The nanobody covered a patch of strands and loops on a TOBE domain-containing protein from Rhodobacterales, a surface that mixes exposed hydrophobic side chains with charged ones.

Target sequence: MNFLSVTKTADRLMFGDGQSVAASGKLAELPNGNYMAGFRPNHLEIAKHSPDALEFTATLSVTEITGSETFVHLDHHGERWVGLIHGVHSLDIGKPITVHLDPSHVYIFGEDGRLFAPASYALAA

Starting nanobody: QVQLQESGGGLVQPGGSLRLSCAASGSTEGISGMGWYRQVPGKERELVATIVPNFPDLFADSARGRFTISRGNAKNTVYLQMNNLKPEDTAVYYCWSESTGHGHLETWGQGTQVTVSS

Predicted complex (target, then binder):
């Protein structure tokens, strides 16, 4: 699982880069403060498939093509991320790439590891 | 390649206990995280409890205070002790592992059925 620090401020979750999403449902009830967002590698995408997708720039350190999929190892502000990208991609190691994340695939944890909000998508993965 | 073998599922009455075991075999040196997810038919897999690197153990709220995740003496074994089981805990429980290094791999077990009914 990949991790990203987030801040609850009133009715929003702040990602620290100017991006935010509405804190609705269970998230609206969270106390303001620091939390940890988690997401699975298969939900990190090269292409933007939703207008609401979060966008991150990370440095590519390793690629590995396995059949019809590509693993990418990324450095995002000192955090190691892994993506499992559908399709075969040729990417430039050591260069920045832009990756996308649908907020519906994000888990919200407390700093103690307690799950406060599961991924909110209704469809089976 | 990593293979995961779950055991310990079964039928139990409400308030009962089960201990799930998962043993990893194969190329296990890169394993950095292990734990359990569960799936109710028609729903997505949900996190139950996991051990991950450089972070406290992750728990679903439903597992807090009832379930305990631990590593065995063999480092590639993980246990889920489930106490005070409730009918809503009925699901297929999947062992999960995460590897670091070249090619990030999530590996899933075949699943073990846990049924809590009176």
């Amino acid at each position: 699982m990949n991790f990203l620090s987030v801040t609850k401020t009133a009715d929003r979750l702040m990602f620290g880069d100017g991006q935010s999403v509405a804190a609705s449902g269970k998230l609206a009830e969270l106390p303001n403060g620091n939390y940890m967002a988690g997401f699975r590698p298969n939900h990190l995408e090269i292409a933007k498939h939703s207008p609401d997708a979060l966008e991150f720039t990370a440095t590519l350190s390793v690629t590995e093509i396995t059949g019809s999929e590509t693993f990418v190892h990324l450095d995002h502000h000192g955090e190691r991320w892994v993506g499992l990208i559908h399709g075969v991609h040729s990417l430039d190691i050591g260069k920045p790439i832009t990756v996308h994340l649908d907020p519906s695939h994000v888990y919200i944890f407390g700093e103690d590891g307690r799950l406060f909000a599961p991924a909110s998508y209704a469809l089976a993965a | 390649q990593v293979q995961l073998q779950e055991s310990g599922g079964g039928l139990v009455q409400p308030g009962g206990s089960l201990r799930l075991s998962c043993a990893a075999s194969g190329s296990t040196e890169g394993i950095s995280g292990m734990g359990w997810y569960r799936q109710v038919p028609g729903k997505e897999r949900e996190l139950v409890a996991t051990i991950v690197p450089n972070f406290p153990d992750l728990f679903a709220d439903s597992a807090r205070g009832r379930f305990t995740i631990s590593r065995g003496n063999a480092k590639n074994t993980v246990y889920l002790q489930m106490n005070n089981l409730k009918p809503e805990d009925t699901a297929v429980y999947y062992c999960w592992s995460e590897s670091t290094g070249h090619g990030h791999l999530e590996t899933w077990g075949q699943g073990t059925q846990v049924t809590v009914s009176s």

Numbering runs sequentially along each chain rather than by an antibody scheme. All structures were computed, and each change in binding reflects how a structure prediction model rated that variant's interface, with nothing measured.

At the start, the binder's CDR2 and nearby framework lay over target F3, M36, F109 and the D112–L115 loop, with a salt bridge from binder D61 to target R114. CDR3 reached target M1, R40, E64 and F71. Every swap below was made in the binder and compared with the current lead.

The first variant, F55→G in CDR2, was predicted to improve binding greatly. The phenylalanine had rested on target M36, whereas glycine made no lasting contact. New packing appeared elsewhere: binder P56 on target G113, E98 on P41 and T100 on V82. Losing the ring, or gaining backbone freedom, may have let the nanobody settle closer. This became the current lead.

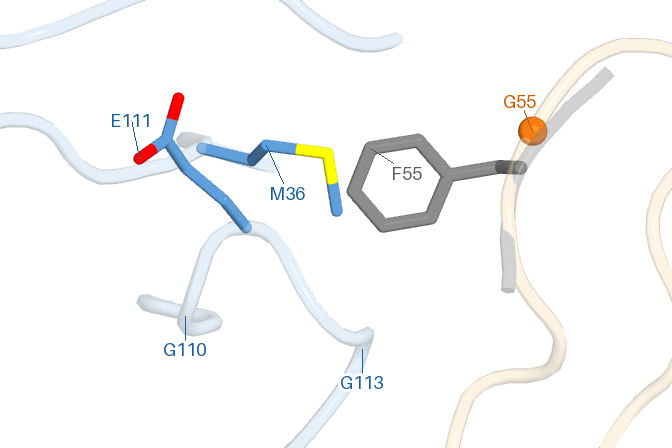
F55→G near target M36, E111 and G113, with the old side chain gray, the new one orange and target residues blue. The close-ups each come from a single predicted structure, whose polar contacts are dashed; some don't hold up in repeat predictions, and the text doesn't count them.

With E29→S + G55→F, the modelled interaction got much weaker. Neither CDR1's E29 nor G55 had held the target steadily, and the variant could not be placed reliably. The returning phenylalanine was the natural suspect, though serine's part was not separated.

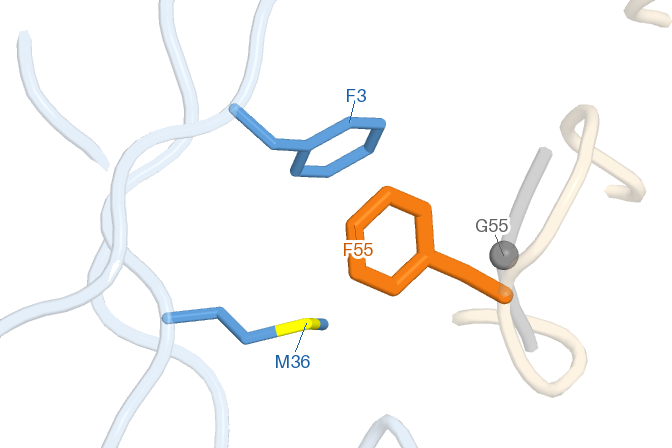
G55→F beside target F3 and M36.

H102→Y in CDR3 was predicted to impair binding. The histidine's backbone had hydrogen-bonded to target E64; tyrosine only leaned against that residue, and binder E98 left target P41. The larger ring probably shifted the loop.

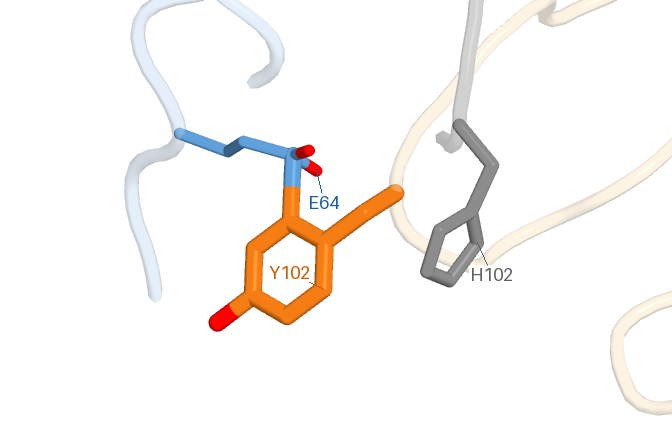
H102→Y beside target E64.

L58→F in CDR2 made the modelled interaction far weaker. Leucine had nestled against target F3, F109 and G113. With phenylalanine no dependable binding arrangement emerged, so crowding by the rigid ring was only a guess.

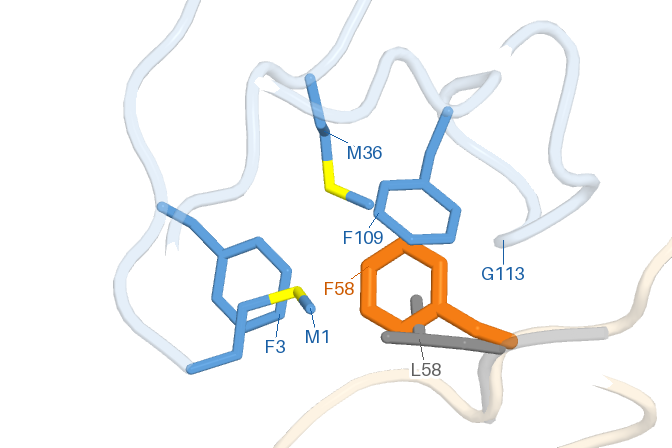
L58→F, laid onto the earlier design's pose, near target F3, M36, F109 and G113.

Predicted binding fell with T100→I in CDR3. Threonine had touched target V82 and made a backbone hydrogen bond to H73. Isoleucine kept V82 and added F71, but that bond went, as did binder H102's bond to target E64 and E98's contact with P41. Extra hydrophobic surface apparently could not pay for a disturbed loop.

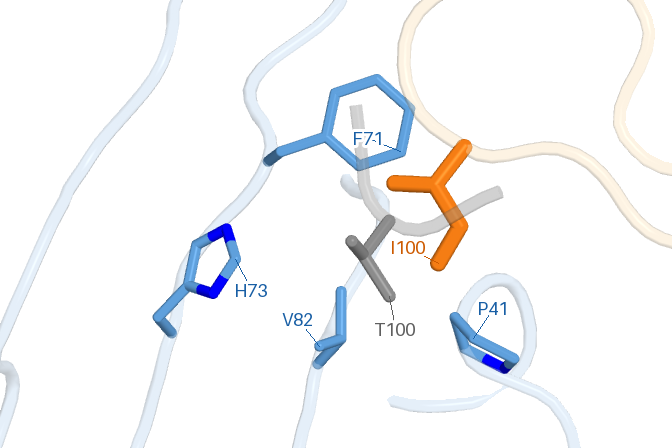
T100→I among target F71, H73 and V82.

P56→A + L105→I was predicted to impair binding severely. In CDR2, P56 had lain against target M36, D112 and G113; in CDR3, L105 had covered target P41, N42 and L84. Alanine loosens a backbone and isoleucine branches closer to it than leucine, but with no trustworthy complex to inspect, neither could be singled out.

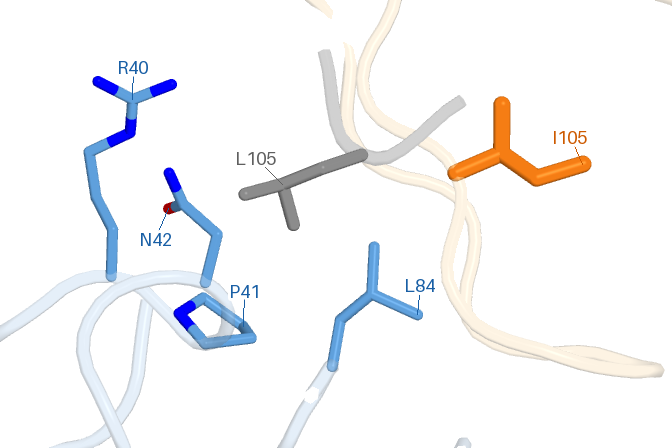
L105→I near target R40, P41, N42 and L84.

The modelled interaction also got much weaker with T100→P. Proline still touched target V82 but, like isoleucine, lost the hydrogen bond to H73. Binder L105 came away from target N42 and L84, and E98 from P41, suggesting that proline's constrained backbone reshaped CDR3.

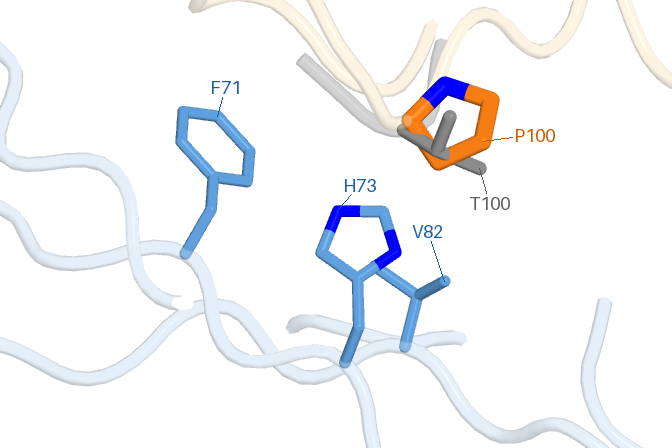
T100→P near target F71, H73 and V82.

D57→N + G101→R was predicted to improve binding. Position 57 in CDR2 only grazed target D112 and G113, before and after. Position 101 in CDR3 brushed target E64 and F71, and as arginine also H73. Such faint contacts explained little, although removing a negative charge near D112 and adding a positive one near E64 could both suit these acidic spots. The pair entered the current lead together.

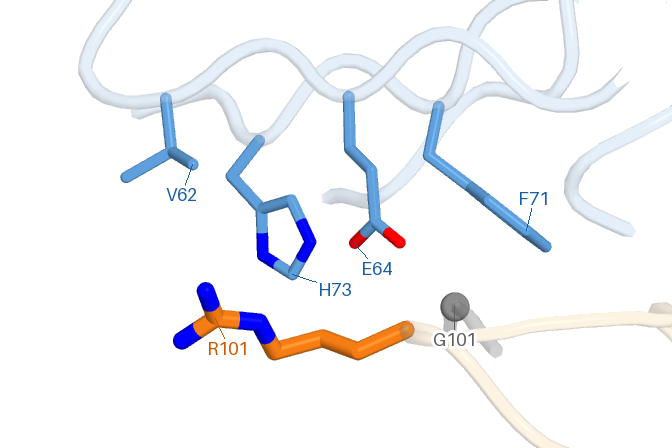
G101→R near target V62, E64, F71 and H73.

On this new background, T100→P again sharply weakened the modelled interaction. Contact with target V82 survived, but the backbone hydrogen bonds from position 100 to target H73 and from binder H102 to target E64 disappeared. Loop geometry again seemed the likely cause.

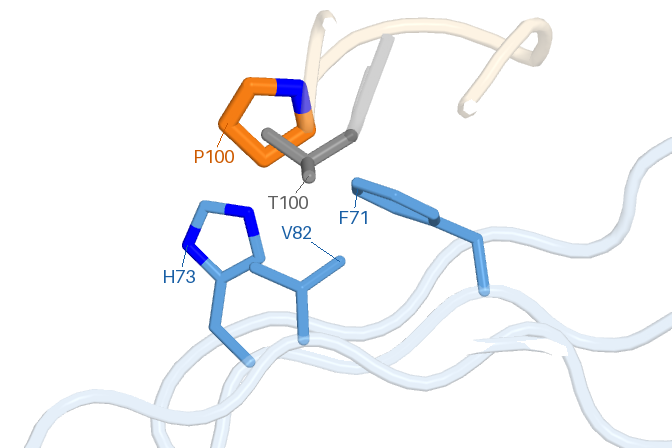
T100→P beside target F71, H73 and V82.

F59→L in CDR2 brought a large predicted loss of binding. Leucine preserved the backbone-to-backbone hydrogen bonds with target G113 and L115, but gave up the ring's packing along D112, G113 and R114. A new salt bridge from binder R64 to target D112 did not compensate. That loop seemed to need a broad, flat side chain over it.

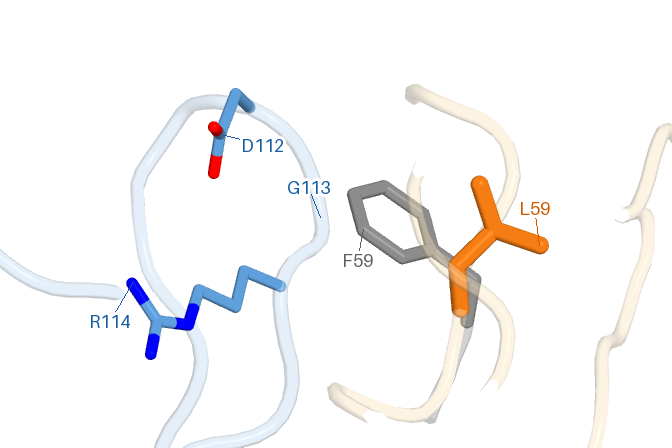
F59→L against target D112, G113 and R114.

L105→M was predicted to impair binding. Methionine retained leucine's contacts with target P41, N42 and L84 and added F71. The contacts did not explain the loss; perhaps the flexible chain fitted less snugly.

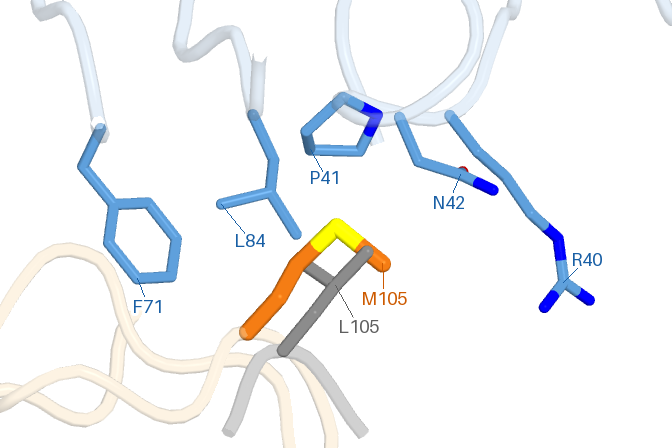
L105→M among target P41, N42, F71 and L84.

With G33→E in CDR1, the modelled interaction got much stronger. Glycine had offered no stable contact, while glutamate hydrogen-bonded to the backbone of target M1. A carboxylate plausibly suits that spot, since a free amino terminus is usually positively charged. Binder W96 also settled onto target R40, although L58 left G113. This variant became the current lead.

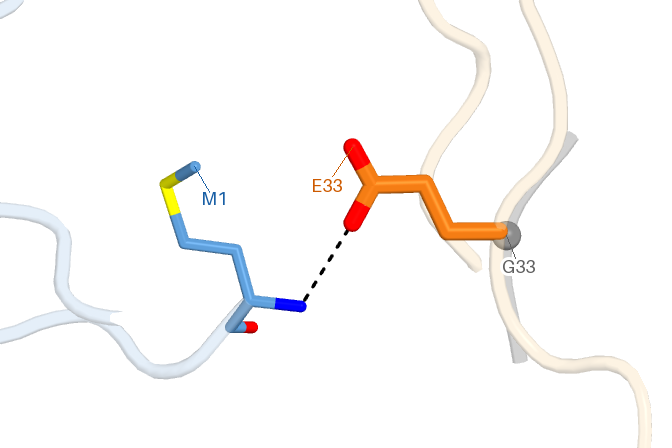
G33→E beside target M1.

E98→G in CDR3 weakened predicted binding. The glutamate had done three jobs on the target: a hydrogen bond to M1's backbone, a salt bridge with R40 and packing on P41. Glycine did none of them. Binder Y37 gained a hydrogen bond to target R40 and L58 regained G113, apparently poor substitutes for the charged anchor.

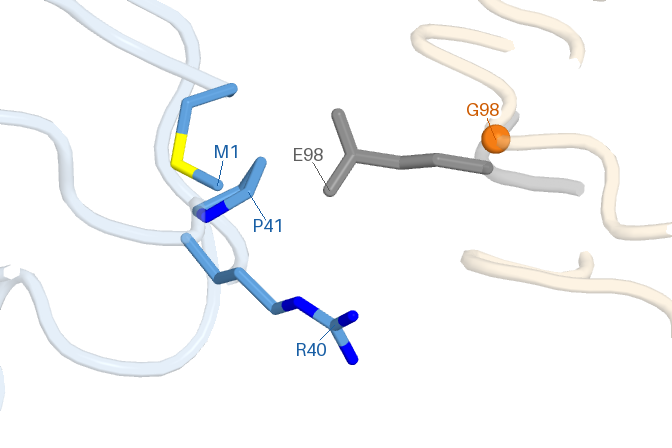
E98→G near target M1, R40 and P41.

L58→W + L105→Y was predicted to impair binding greatly. Both rings kept the leucines' partners and found more: tryptophan reached target G113, while tyrosine touched target F71 and hydrogen-bonded to N42. However, binder V52 lost target F3, and P56 lost D112 and G113. The added bulk may have lifted CDR2, though the blame could not be divided.

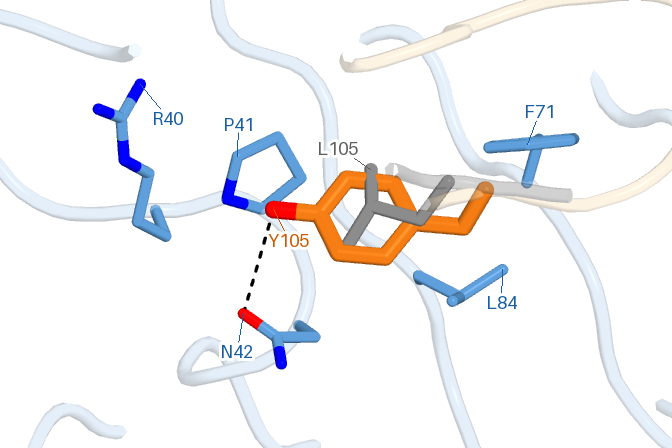
L105→Y among target P41, N42, F71 and L84.

Tried alone on the current lead, L58→F made the modelled interaction weaker. This time the complex could be read: the ring kept target F3 and F109 and added M36 and G113, while binder L47 lost F109 and V52 lost F3. As with tryptophan, a larger residue seemed to gain contacts at its neighbours' expense.

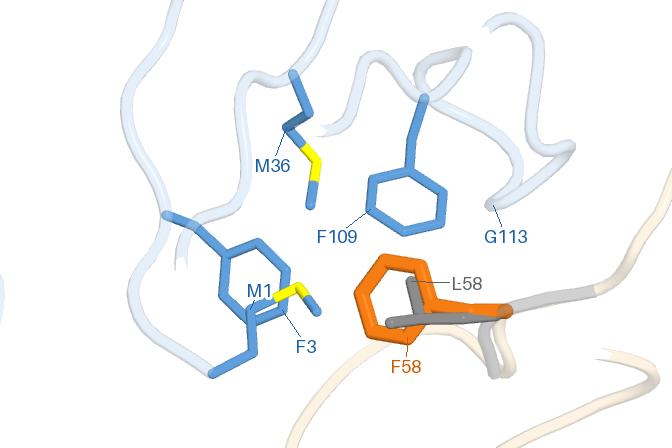
L58→F among target F3, M36, F109 and G113.

R101→I + E106→D, both in CDR3, left predicted binding essentially unchanged. Isoleucine skimmed target E64, F71 and H73 as arginine had, and aspartate kept the salt bridge with target R40. Binder Y37, H102 and L105 gained contacts with target L123, E64 and R40 respectively, while L47 lost F109. Unless the swaps offset each other, arginine was dispensable and a shorter acid sufficed. The current lead was kept.

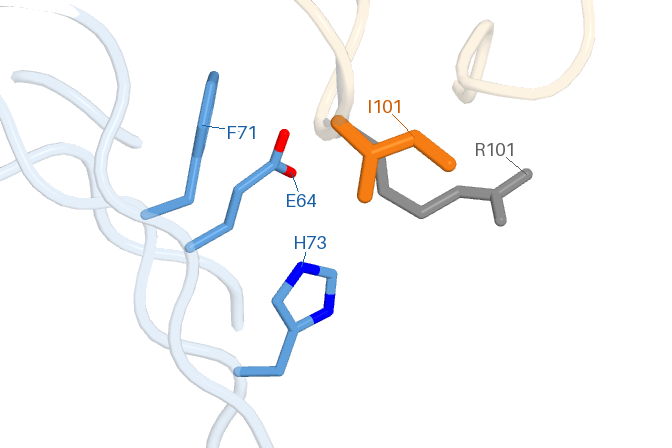
R101→I near target E64, F71 and H73.

The modelled interaction got far weaker with E98→W. Tryptophan lay against target R40 and P41 but lost the salt bridge and the bond to M1. Binder T100 also lost its bond to target H73, and L105 traded P41 for F71. The Y37 and L58 contacts seen with glycine reappeared. Both replacements removed the carboxylate, and this one probably crowded CDR3 as well.

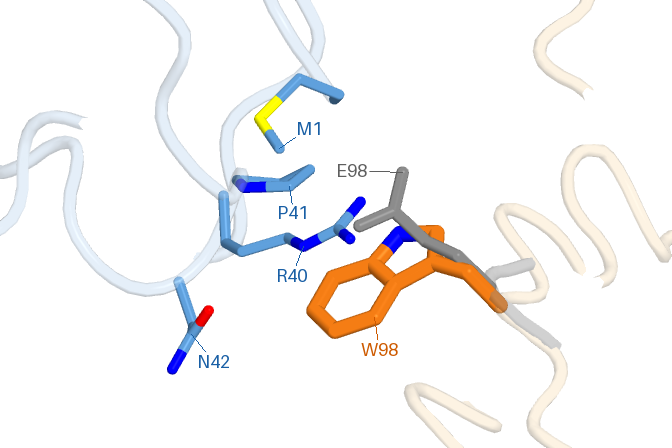
E98→W among target M1, R40, P41 and N42.

The best design overall carried G33→E + F55→G + D57→N + G101→R. It was predicted to bind far better than the starting nanobody, with a confidently modelled interface.

Final nanobody: QVQLQESGGGLVQPGGSLRLSCAASGSTEGISEMGWYRQVPGKERELVATIVPNGPNLFADSARGRFTISRGNAKNTVYLQMNNLKPEDTAVYYCWSESTRHGHLETWGQGTQVTVSS

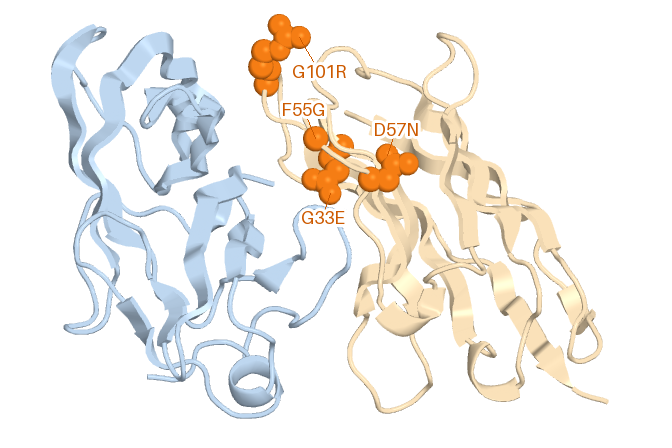
The final complex, with the target pale blue, the binder pale orange and side chains that differ from the start as orange spheres.

For this target, the predictions favored acidic binder residues facing M1 and R40: glutamate at 33 and 98, and glutamate or perhaps aspartate at 106. In CDR2 they favored glycine at 55, leucine at 58 against target F3 and F109, and phenylalanine at 59 along the target's D112–L115 loop. Binder L47, V52, P56 and the D61 salt bridge supported that side, although none was tested alone. In CDR3 they favored T100 and H102, whose backbones bonded to target H73 and E64, and leucine at 105 over target P41, N42 and L84. Asparagine at 57 and arginine at 101 helped as a pair, with their separate roles unresolved. The changes to avoid were rings at 55 or 58, a smaller side chain at 59, loss of the acid at 98, and swaps that unsettled CDR3's backbone. A side chain that touched more of the target was often predicted to bind worse, especially when its neighbours lost their hold.